User: Which surface does this antibody Fv cover on its target, a phage tail assembly protein from Rhodomicrobium?

Target: MAAPAKETIYKLLVPVTFEGSERTEIKLRRVKARDIRDLEREDAGSAQTFFLISRLSGWPPEGVEEMDAADIEGVATIIEGFIGKKRPRR

Starting Fv: VH: QVQLQESGPGLVKPSQTLSLTCTVSGYSDDSIYFYNWIRQHPGKGLEWIGYISPVLLRFYNPSLKSRVTISRDTSKNQFSLKLSSVTAADTAVYYCARSEEESAYWGQGTLVTVSS VL: DVVMTQSPLSLPVTLGQPASISCRSSQSLIDSNGKNRLEWFQQRPGQSPRLLIYGASNRASGVPDRFSGSGSGTDFTLKISRVEAEDVGVYYCYQKGWSSSTFGQGTKLEIK

Here is the predicted structure of the unmutated complex.
């Protein structure tokens, strides 16, 4: 029970519809070294952020591009916690 | 204590690339942190240039983004700024800074003059 | 683009008297967790900036309790209850955004 969760679920503030299905949450795996390696080739700003979210969630780019900005921020915060030394649980 | 120190040339010619390195030293706790570059033109206020996140996400000031590259070398505890195609308007004191939720650590700043 | 506007830009204050600095943002600074992404920095003459207030109202470690921050959304205030000689400098509000960040123009505090 003490090991970090393999996946983290984030409840969207604003649901996203793509491929004919409404999504109310996004599931994120932890960041691997190959994700960071591949991220370095992406342009700064939105492109790299959408790439990383798509990679960790399995969502297609068009689904990620439809996310509310507040949800992008919330998901990005979770992702940054995967690498930071701050403990993810209290 | 976390300490930051800017290094790089103090004089750069117009049209060249300004290149600075920030070396991070000292005790590092568990906090999530972002590495920033900020500049201050002579007699003026502070201007945020951009940051690089723990997962190497990079965000730049929209007015500068076409000319800015920020990168990080975690093996050397360093991060860098490159600002291309400089003009006299880029003359400023350049600071590196580490921002956390409740804390901030700043370098002492380095003056970069763009002049022929 | 978030614009940060400070008032006043120049603030002469008698030693021992209170000081108040206003900061207004062009957009709400409340994040998805309901927290304000607003900070105040102090820059003394010849020195690097120093964090005073984070989250609009929380004092950073080592900051004297005569400094306080208040406000939410788009309107924020930094107050110094009794100005001391060491408080001379320029004060900046700063919006700490995910995709970009912005400083206000700065308020120069001087002892008169």
């Amino acid at each position: 029970m003490a090991a970090p969760a393999k996946e983290t679920i984030y409840k969207l503030l604003v649901p996203v519809t793509f491929e004919g299905s409404e999504r109310t949450e996004i599931k994120l795996r932890r960041v691997k070294a190959r994700d960071i390696r591949d991220l370095e080739r992406e342009d700064a700003g939105s492109a790299q952020t959408f790439f990383l979210i798509s990679r960790l969630s399995g969502w297609p780019p068009e689904g990620v591009e439809e996310m509310d900005a507040a949800d992008i921020e919330g998901v990005a915060t979770i992702i940054e916690g995967f690498i930071g030394k701050k403990r993810p649980r209290r | 204590q976390v300490q930051l120190q800017e290094s790089g040339p103090g004089l750069v010619k117009p049209s060249q690339t300004l290149s600075l390195t920030c070396t991070v030293s000292g005790y590092s706790d568990d906090s999530i942190y972002f590495y920033n570059w900020i500049r201050q033109h002579p007699g003026k206020g502070l201007e945020w240039i951009g940051y690089i996140s723990p997962v190497l996400l990079r965000f730049y000031n929209p007015s500068l983004k076409s000319r800015v590259t920020i990168s990080r070398d975690t093996s050397k505890n360093q991060f860098s700024l490159k600002l291309s195609s400089v003009t006299a308007a880029d003359t400023a004191v350049y600071y590196c800074a580490r921002s956390e939720e409740e804390s901030a650590y700043w370098g002492q700043g380095t003056l970069v003059t763009v002049s022929s | 683009d978030v614009v940060m506007t400070q008032s006043p830009l120049s603030l002469p204050v008698t030693l021992g008297q209170p000081a108040s600095i206003s900061c207004r943002s062009s957009q709400s600074l409340i994040d998805s967790n309901g927290k304000n992404r607003l900070e105040w920095f102090q820059q003394r003459p010849g020195q690097s900036p120093r964090l005073l207030i984070y989250g609009a109202s929380n004092r950073a470690s080592g900051v004297p309790d005569r400094f306080s921050g208040s406000g939410s959304g788009t309107d924020f205030t930094l107050k110094i209850s009794r100005v001391e000689a060491e408080d001379v400098g320029v004060y900046y509000c700063y919006q700490k955004g995910w995709s970009s960040s912005t400083f206000g123009q700065g308020t120069k505090l001087e002892i008169k």

Model: Mainly two helical stretches, around target Ile36 to Leu52 and Glu73 to Ile83, including a loop at Ala44 and Gly45. CDR-H2 supplies most contacts. Every structure and binding effect here is computed, not measured.

Numbering runs sequentially along each chain. Antibody residues are marked heavy or light; all others are the target's. Each mutant is compared with the template, the best design so far.

User: Heavy Pro54 grazes Glu80 and Ile83, while heavy Leu57 rests on Leu39, Gln48 and Leu52. Suppose heavy Pro54→Thr + heavy Leu57→Met were present. Would binding be poorer?

Model: Yes, it is predicted to be poorer. No reliable pose emerges, so contacts cannot explain why.

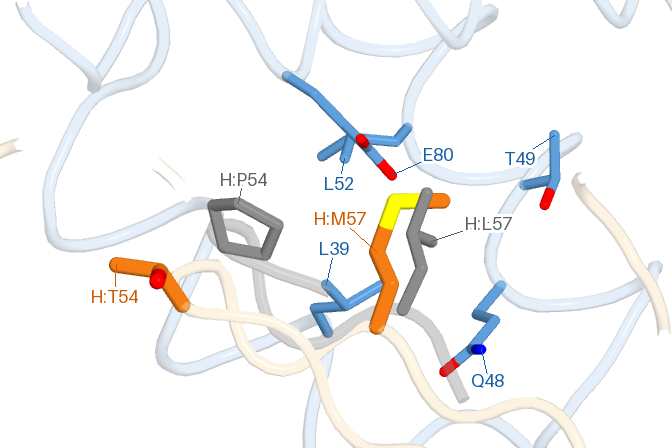
Heavy Pro54→Thr + heavy Leu57→Met near Leu39, Gln48 and Glu80, with old side chains gray, new ones orange and target residues blue. Here and below, any dashes link polar atoms that lie close in one sampled model; the text follows the consensus of the predictions, so the two can differ.

User: Heavy Val55 touches Ile79, Glu80 and Ile83. Would heavy Val55→Ile + heavy Leu57→Phe hold the target more firmly?

Model: No, about as firmly, by prediction, so the template stays. The isoleucine trades Ile79 for Val31 and Ile36; the phenylalanine adds Thr49, Ala76 and Glu80. Heavy Arg58 loses its packing against Gln48, perhaps offsetting those gains.

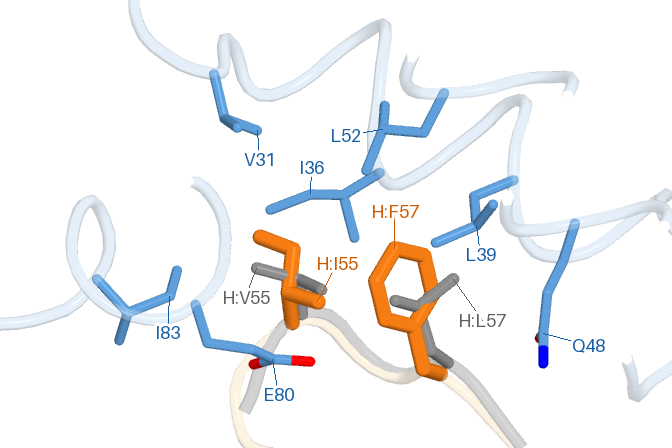
Heavy Val55→Ile + heavy Leu57→Phe among Val31, Ile36, Leu39 and Leu52.

User: Heavy Ile32 skims Gly81 and Gly84. Heavy Arg58 hydrogen-bonds to Gln48 and the backbones of Leu39, Glu42 and Gly45. Would heavy Ile32→Lys + heavy Arg58→Asn lose grip?

Model: Yes, the predicted grip loosens greatly, leaving the placement uncertain. Asparagine is probably too short to span arginine's partners, though the lysine may contribute.

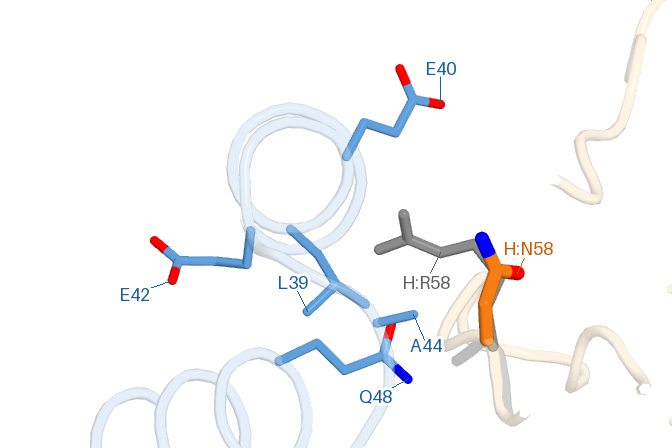
Heavy Arg58→Asn on the template's pose, near Leu39, Glu42 and Gln48.

User: Heavy Leu56 leans on Ile36. Does heavy Leu56→Arg + heavy Arg58→Pro, also altering that hydrogen-bonding arginine, improve complementarity?

Model: No, modelled binding worsens sharply, without a dependable pose. Proline cannot donate hydrogen bonds, and the new arginine puts charge beside a hydrophobic residue; either could hurt.

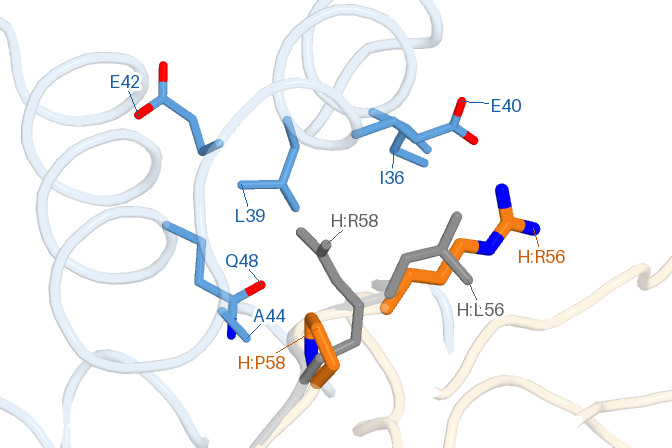
Heavy Leu56→Arg + heavy Arg58→Pro on the template's pose, near Ile36, Leu39 and Gln48.

User: Suppose heavy Pro54→Ala + heavy Arg58→Glu changed the residues by Ile83 and Gln48. Would the binder be poorer?

Model: Yes, poorer in the predictions. The alanine touches Ile83 and makes a backbone hydrogen bond to Glu80. The glutamate keeps backbone bonds to Gly45 and Gln48 but loses arginine's side-chain bonds, and nearby Glu40 and Glu42 may repel it.

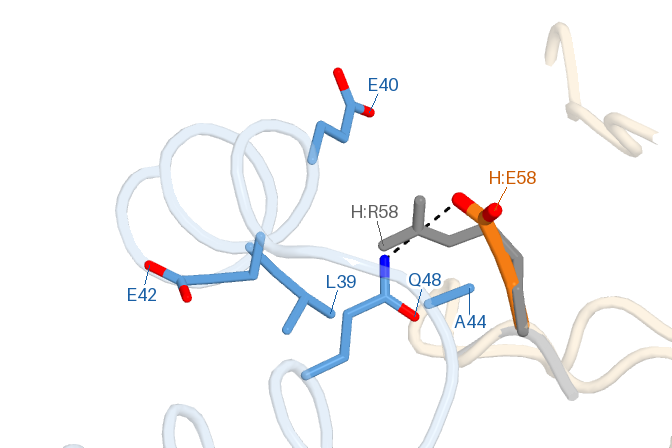
Heavy Arg58→Glu beside Glu40, Glu42 and Gln48.

User: Heavy Val55 sits against Ile79 and Ile83, and light Arg37 brushes Glu73. Would heavy Val55→Ser + light Arg37→Tyr hold more firmly?

Model: No, far less firmly, the model suggests, and it finds no convincing pose. Losing hydrophobic bulk or the positive charge near Glu73 could each explain that.

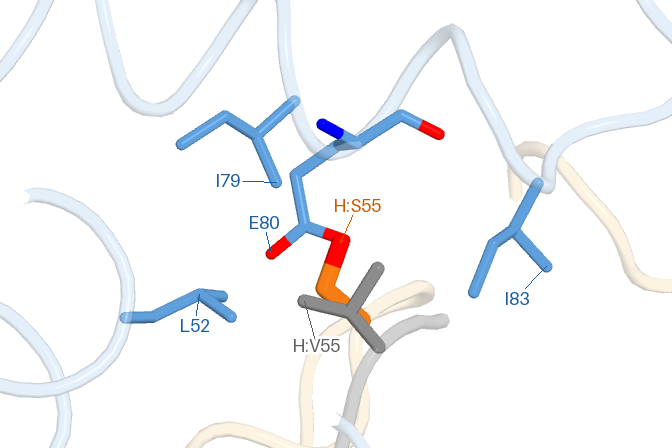
Heavy Val55→Ser on the template's pose, near Ile79, Glu80 and Ile83.

User: Heavy Leu57 contacts Leu39, Gln48 and Leu52. Light Trp98 lies against Ala76 and hydrogen-bonds to Glu73. Would heavy Leu57→Met + light Trp98→Phe lose grip?

Model: No, its predicted grip tightens, and it becomes the template. The methionine exchanges Leu39 for Thr49. The phenylalanine still covers Glu73 and Ala76, so tryptophan's hydrogen bond seems dispensable. Methionine being tolerated here also casts suspicion on heavy Thr54 in the first mutant.

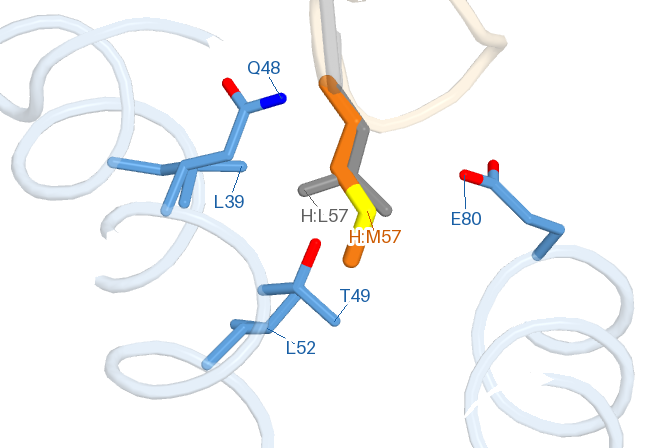
Heavy Leu57→Met near Leu39, Gln48, Thr49 and Leu52.

User: Heavy Met57 now meets Gln48, Thr49 and Leu52, while light Ser32 hardly reaches Ala70 and Gly74. Does heavy Met57→Leu + light Ser32→Pro improve complementarity?

Model: Yes, computed binding improves, and both are kept. Leucine regains Leu39, and proline settles against Ala70 and Glu73, possibly stiffening CDR-L1. With leucine restored, the two light mutations together account for the predicted gain over the start.

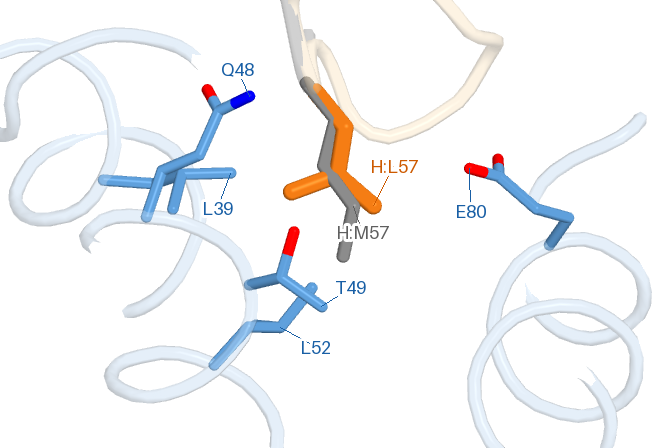
Heavy Met57→Leu near Leu39, Gln48 and Leu52.

User: Heavy Phe59 covers Gly45, and light Pro32 touches Ala70 and Glu73. Suppose heavy Phe59→Met + light Pro32→Thr were present. Would binding be poorer?

Model: Yes, it is expected to weaken. Methionine still touches Gly45, while threonine keeps Ala70 and swaps Glu73 for Leu13. The two rigid rings may fit better than their replacements.

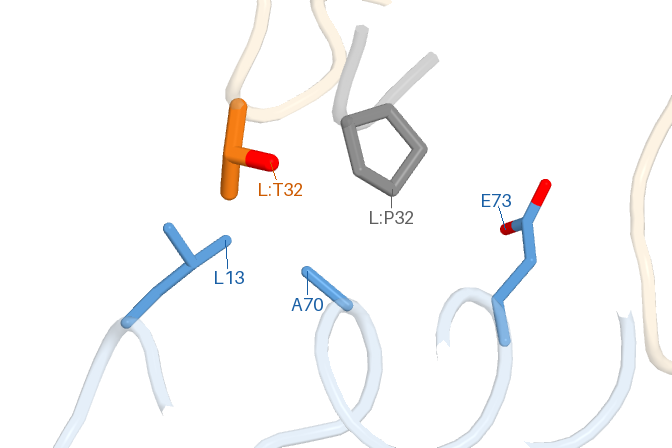
Light Pro32→Thr near Leu13, Ala70 and Glu73.

User: Heavy Asp30 lies against Lys85 and Arg87, and heavy Arg58 bridges Leu39 to Gln48. Would heavy Asp30→Ala + heavy Arg58→His hold more firmly?

Model: No, predicted binding falls steeply, with no trustworthy pose. Histidine lacks arginine's reach and alanine removes a complementary charge; this mutant cannot separate the two.

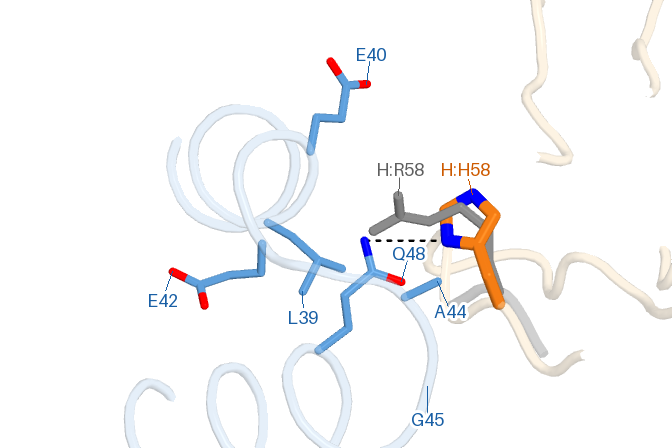
Heavy Arg58→His near Leu39, Glu42, Gly45 and Gln48.

User: Heavy Tyr60 rests on Ala44, and light Pro32 on Ala70 and Glu73. Would heavy Tyr60→Ile + light Pro32→Thr lose grip?

Model: Yes, the modelled grip loosens greatly. Isoleucine scarcely reaches Ala44, and threonine retains only Ala70. The earlier threonine mutant suffers less, suggesting that the tyrosine matters.

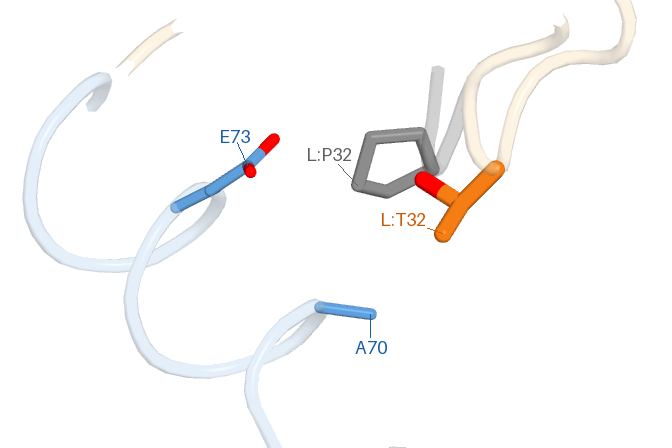
Light Pro32→Thr beside Ala70 and Glu73.

User: Heavy Ser53 and the backbone of heavy Val55 both hydrogen-bond to Glu80. Does heavy Ser53→His + heavy Val55→Gly improve complementarity?

Model: No, predicted binding is much worse, and the pose is unresolved. Histidine may crowd Glu80, while glycine removes the side chain facing Ile79 and Ile83.

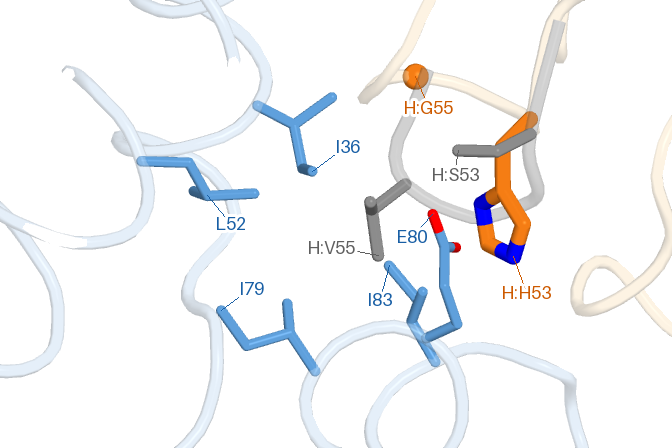
Heavy Ser53→His + heavy Val55→Gly on the template's pose, near Ile79, Glu80 and Ile83.

User: Suppose heavy Asp30→Ala + heavy Phe59→Tyr altered the contacts with Lys85, Arg87 and Gly45. Would the binder be poorer?

Model: No, it is predicted to be better, making it the template. The pose shifts, and alanine makes no lasting contact. Tyrosine keeps Gly45 and adds a hydrogen bond to Thr49, plausibly the source of the gain. Histidine now looks the likelier problem in the earlier heavy Ala30 mutant.

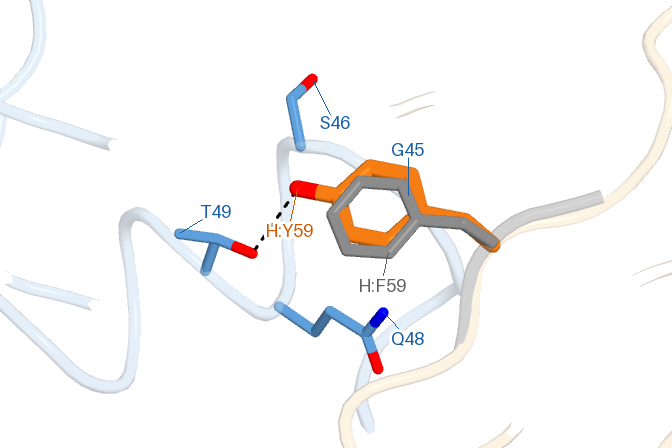
Heavy Phe59→Tyr beside Gly45, Gln48 and Thr49.

User: Heavy Tyr33 has no consistent target contact, while heavy Arg58 still bonds to Leu39, Glu42, Gly45 and Gln48. Would heavy Tyr33→Leu + heavy Arg58→His hold more firmly?

Model: No, much less firmly, by prediction. Histidine keeps Gly45 and Gln48 but loses the Leu39 and Glu42 backbone bonds, again suggesting insufficient reach. The pose moves, and heavy Leu57 leaves Leu52. The new leucine makes no steady contact but could act indirectly.

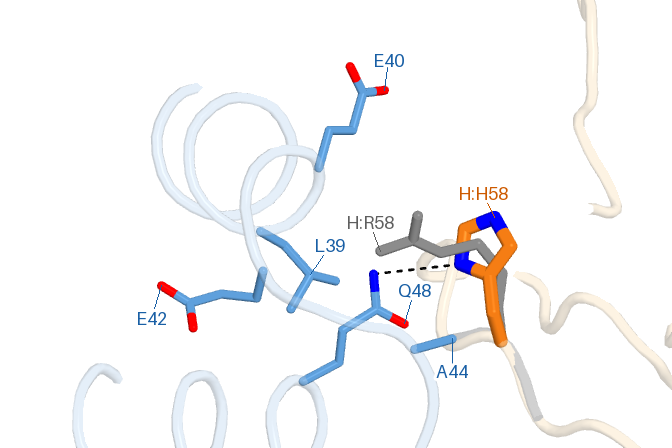
Heavy Arg58→His near Leu39, Glu42, Ala44 and Gln48.

User: Heavy Val55 touches Ile79, Glu80 and Ile83; heavy Leu56 touches Ile36 and Glu40. Would heavy Val55→Ile + heavy Leu56→Gly lose grip?

Model: No, the computed grip tightens, and both join the template. Isoleucine trades Ile79 for Val31 and Leu52, while glycine only brushes Leu39 and Gln48. Since isoleucine brings no net gain in its earlier pairing, glycine may help the loop seat it.

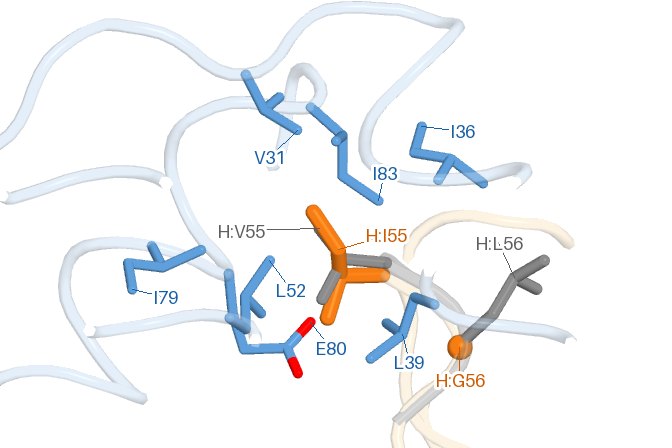
Heavy Val55→Ile + heavy Leu56→Gly among Val31, Ile36, Leu52 and Ile83.

User: Heavy Pro54 grazes Glu80 and Ile83; heavy Arg58 engages Leu39, Ala44, Gly45 and Gln48. Does heavy Pro54→Trp + heavy Arg58→Val improve complementarity?

Model: No, predicted binding drops sharply, with no credible pose. Valine's side chain cannot hydrogen-bond, and tryptophan may be too bulky.

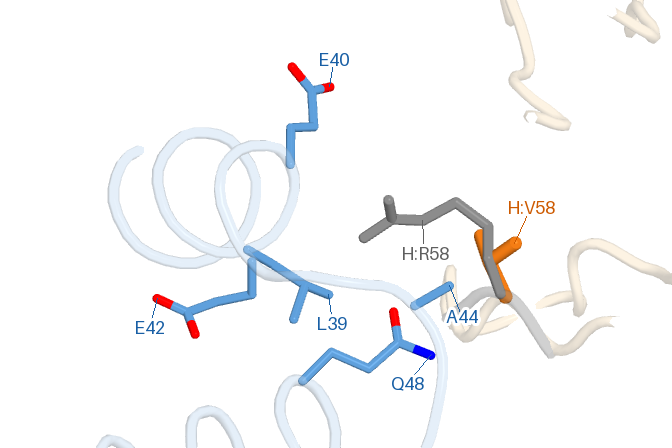
Heavy Arg58→Val on the template's pose, near Leu39, Ala44 and Gln48.

User: Which design comes out best?

Model: The one with heavy Asp30→Ala + heavy Val55→Ile + heavy Leu56→Gly + heavy Phe59→Tyr + light Ser32→Pro + light Trp98→Phe. It is predicted to bind far better than the start, with a confidently modelled interface.

Final Fv: VH: QVQLQESGPGLVKPSQTLSLTCTVSGYSDASIYFYNWIRQHPGKGLEWIGYISPIGLRYYNPSLKSRVTISRDTSKNQFSLKLSSVTAADTAVYYCARSEEESAYWGQGTLVTVSS VL: DVVMTQSPLSLPVTLGQPASISCRSSQSLIDPNGKNRLEWFQQRPGQSPRLLIYGASNRASGVPDRFSGSGSGTDFTLKISRVEAEDVGVYYCYQKGFSSSTFGQGTKLEIK

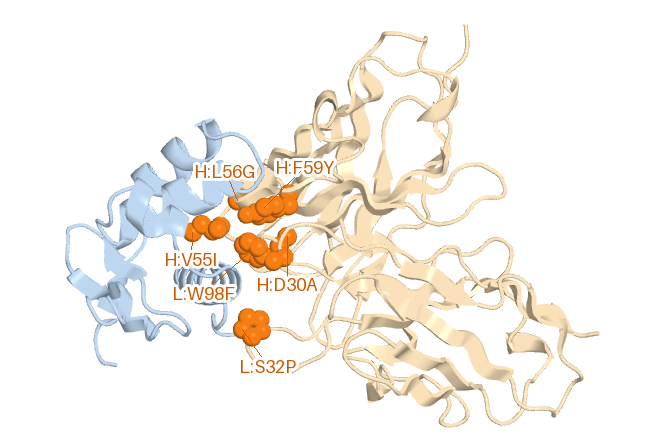
The final complex, target pale blue and binder pale orange, with changed side chains as orange spheres.

User: What does this target want from a binder?

Model: The predictions favor CDR-H2 carrying the interface. Heavy Arg58 offers a long hydrogen-bond donor for the Leu39 backbone and Gln48. Small, polar heavy Ser53 meets Glu80. Branched hydrophobic side chains suit heavy 55, against Val31, Leu52 and Ile83, and heavy 57, against Leu39, with glycine fitting between them. Tyrosines at heavy 59 and 60 cover Gly45 and Ala44, the former also bonding to Thr49.

On the light chain, they favor Phe98 over Glu73 and Ala76, Arg37 forming a salt bridge with Glu73, and proline at 32.

Because the mutations come in pairs, individual effects remain inferences. Still, the predictions argue against replacing heavy Arg58, Pro54 or Tyr60, shrinking heavy 55, enlarging heavy 53, or putting threonine at light 32.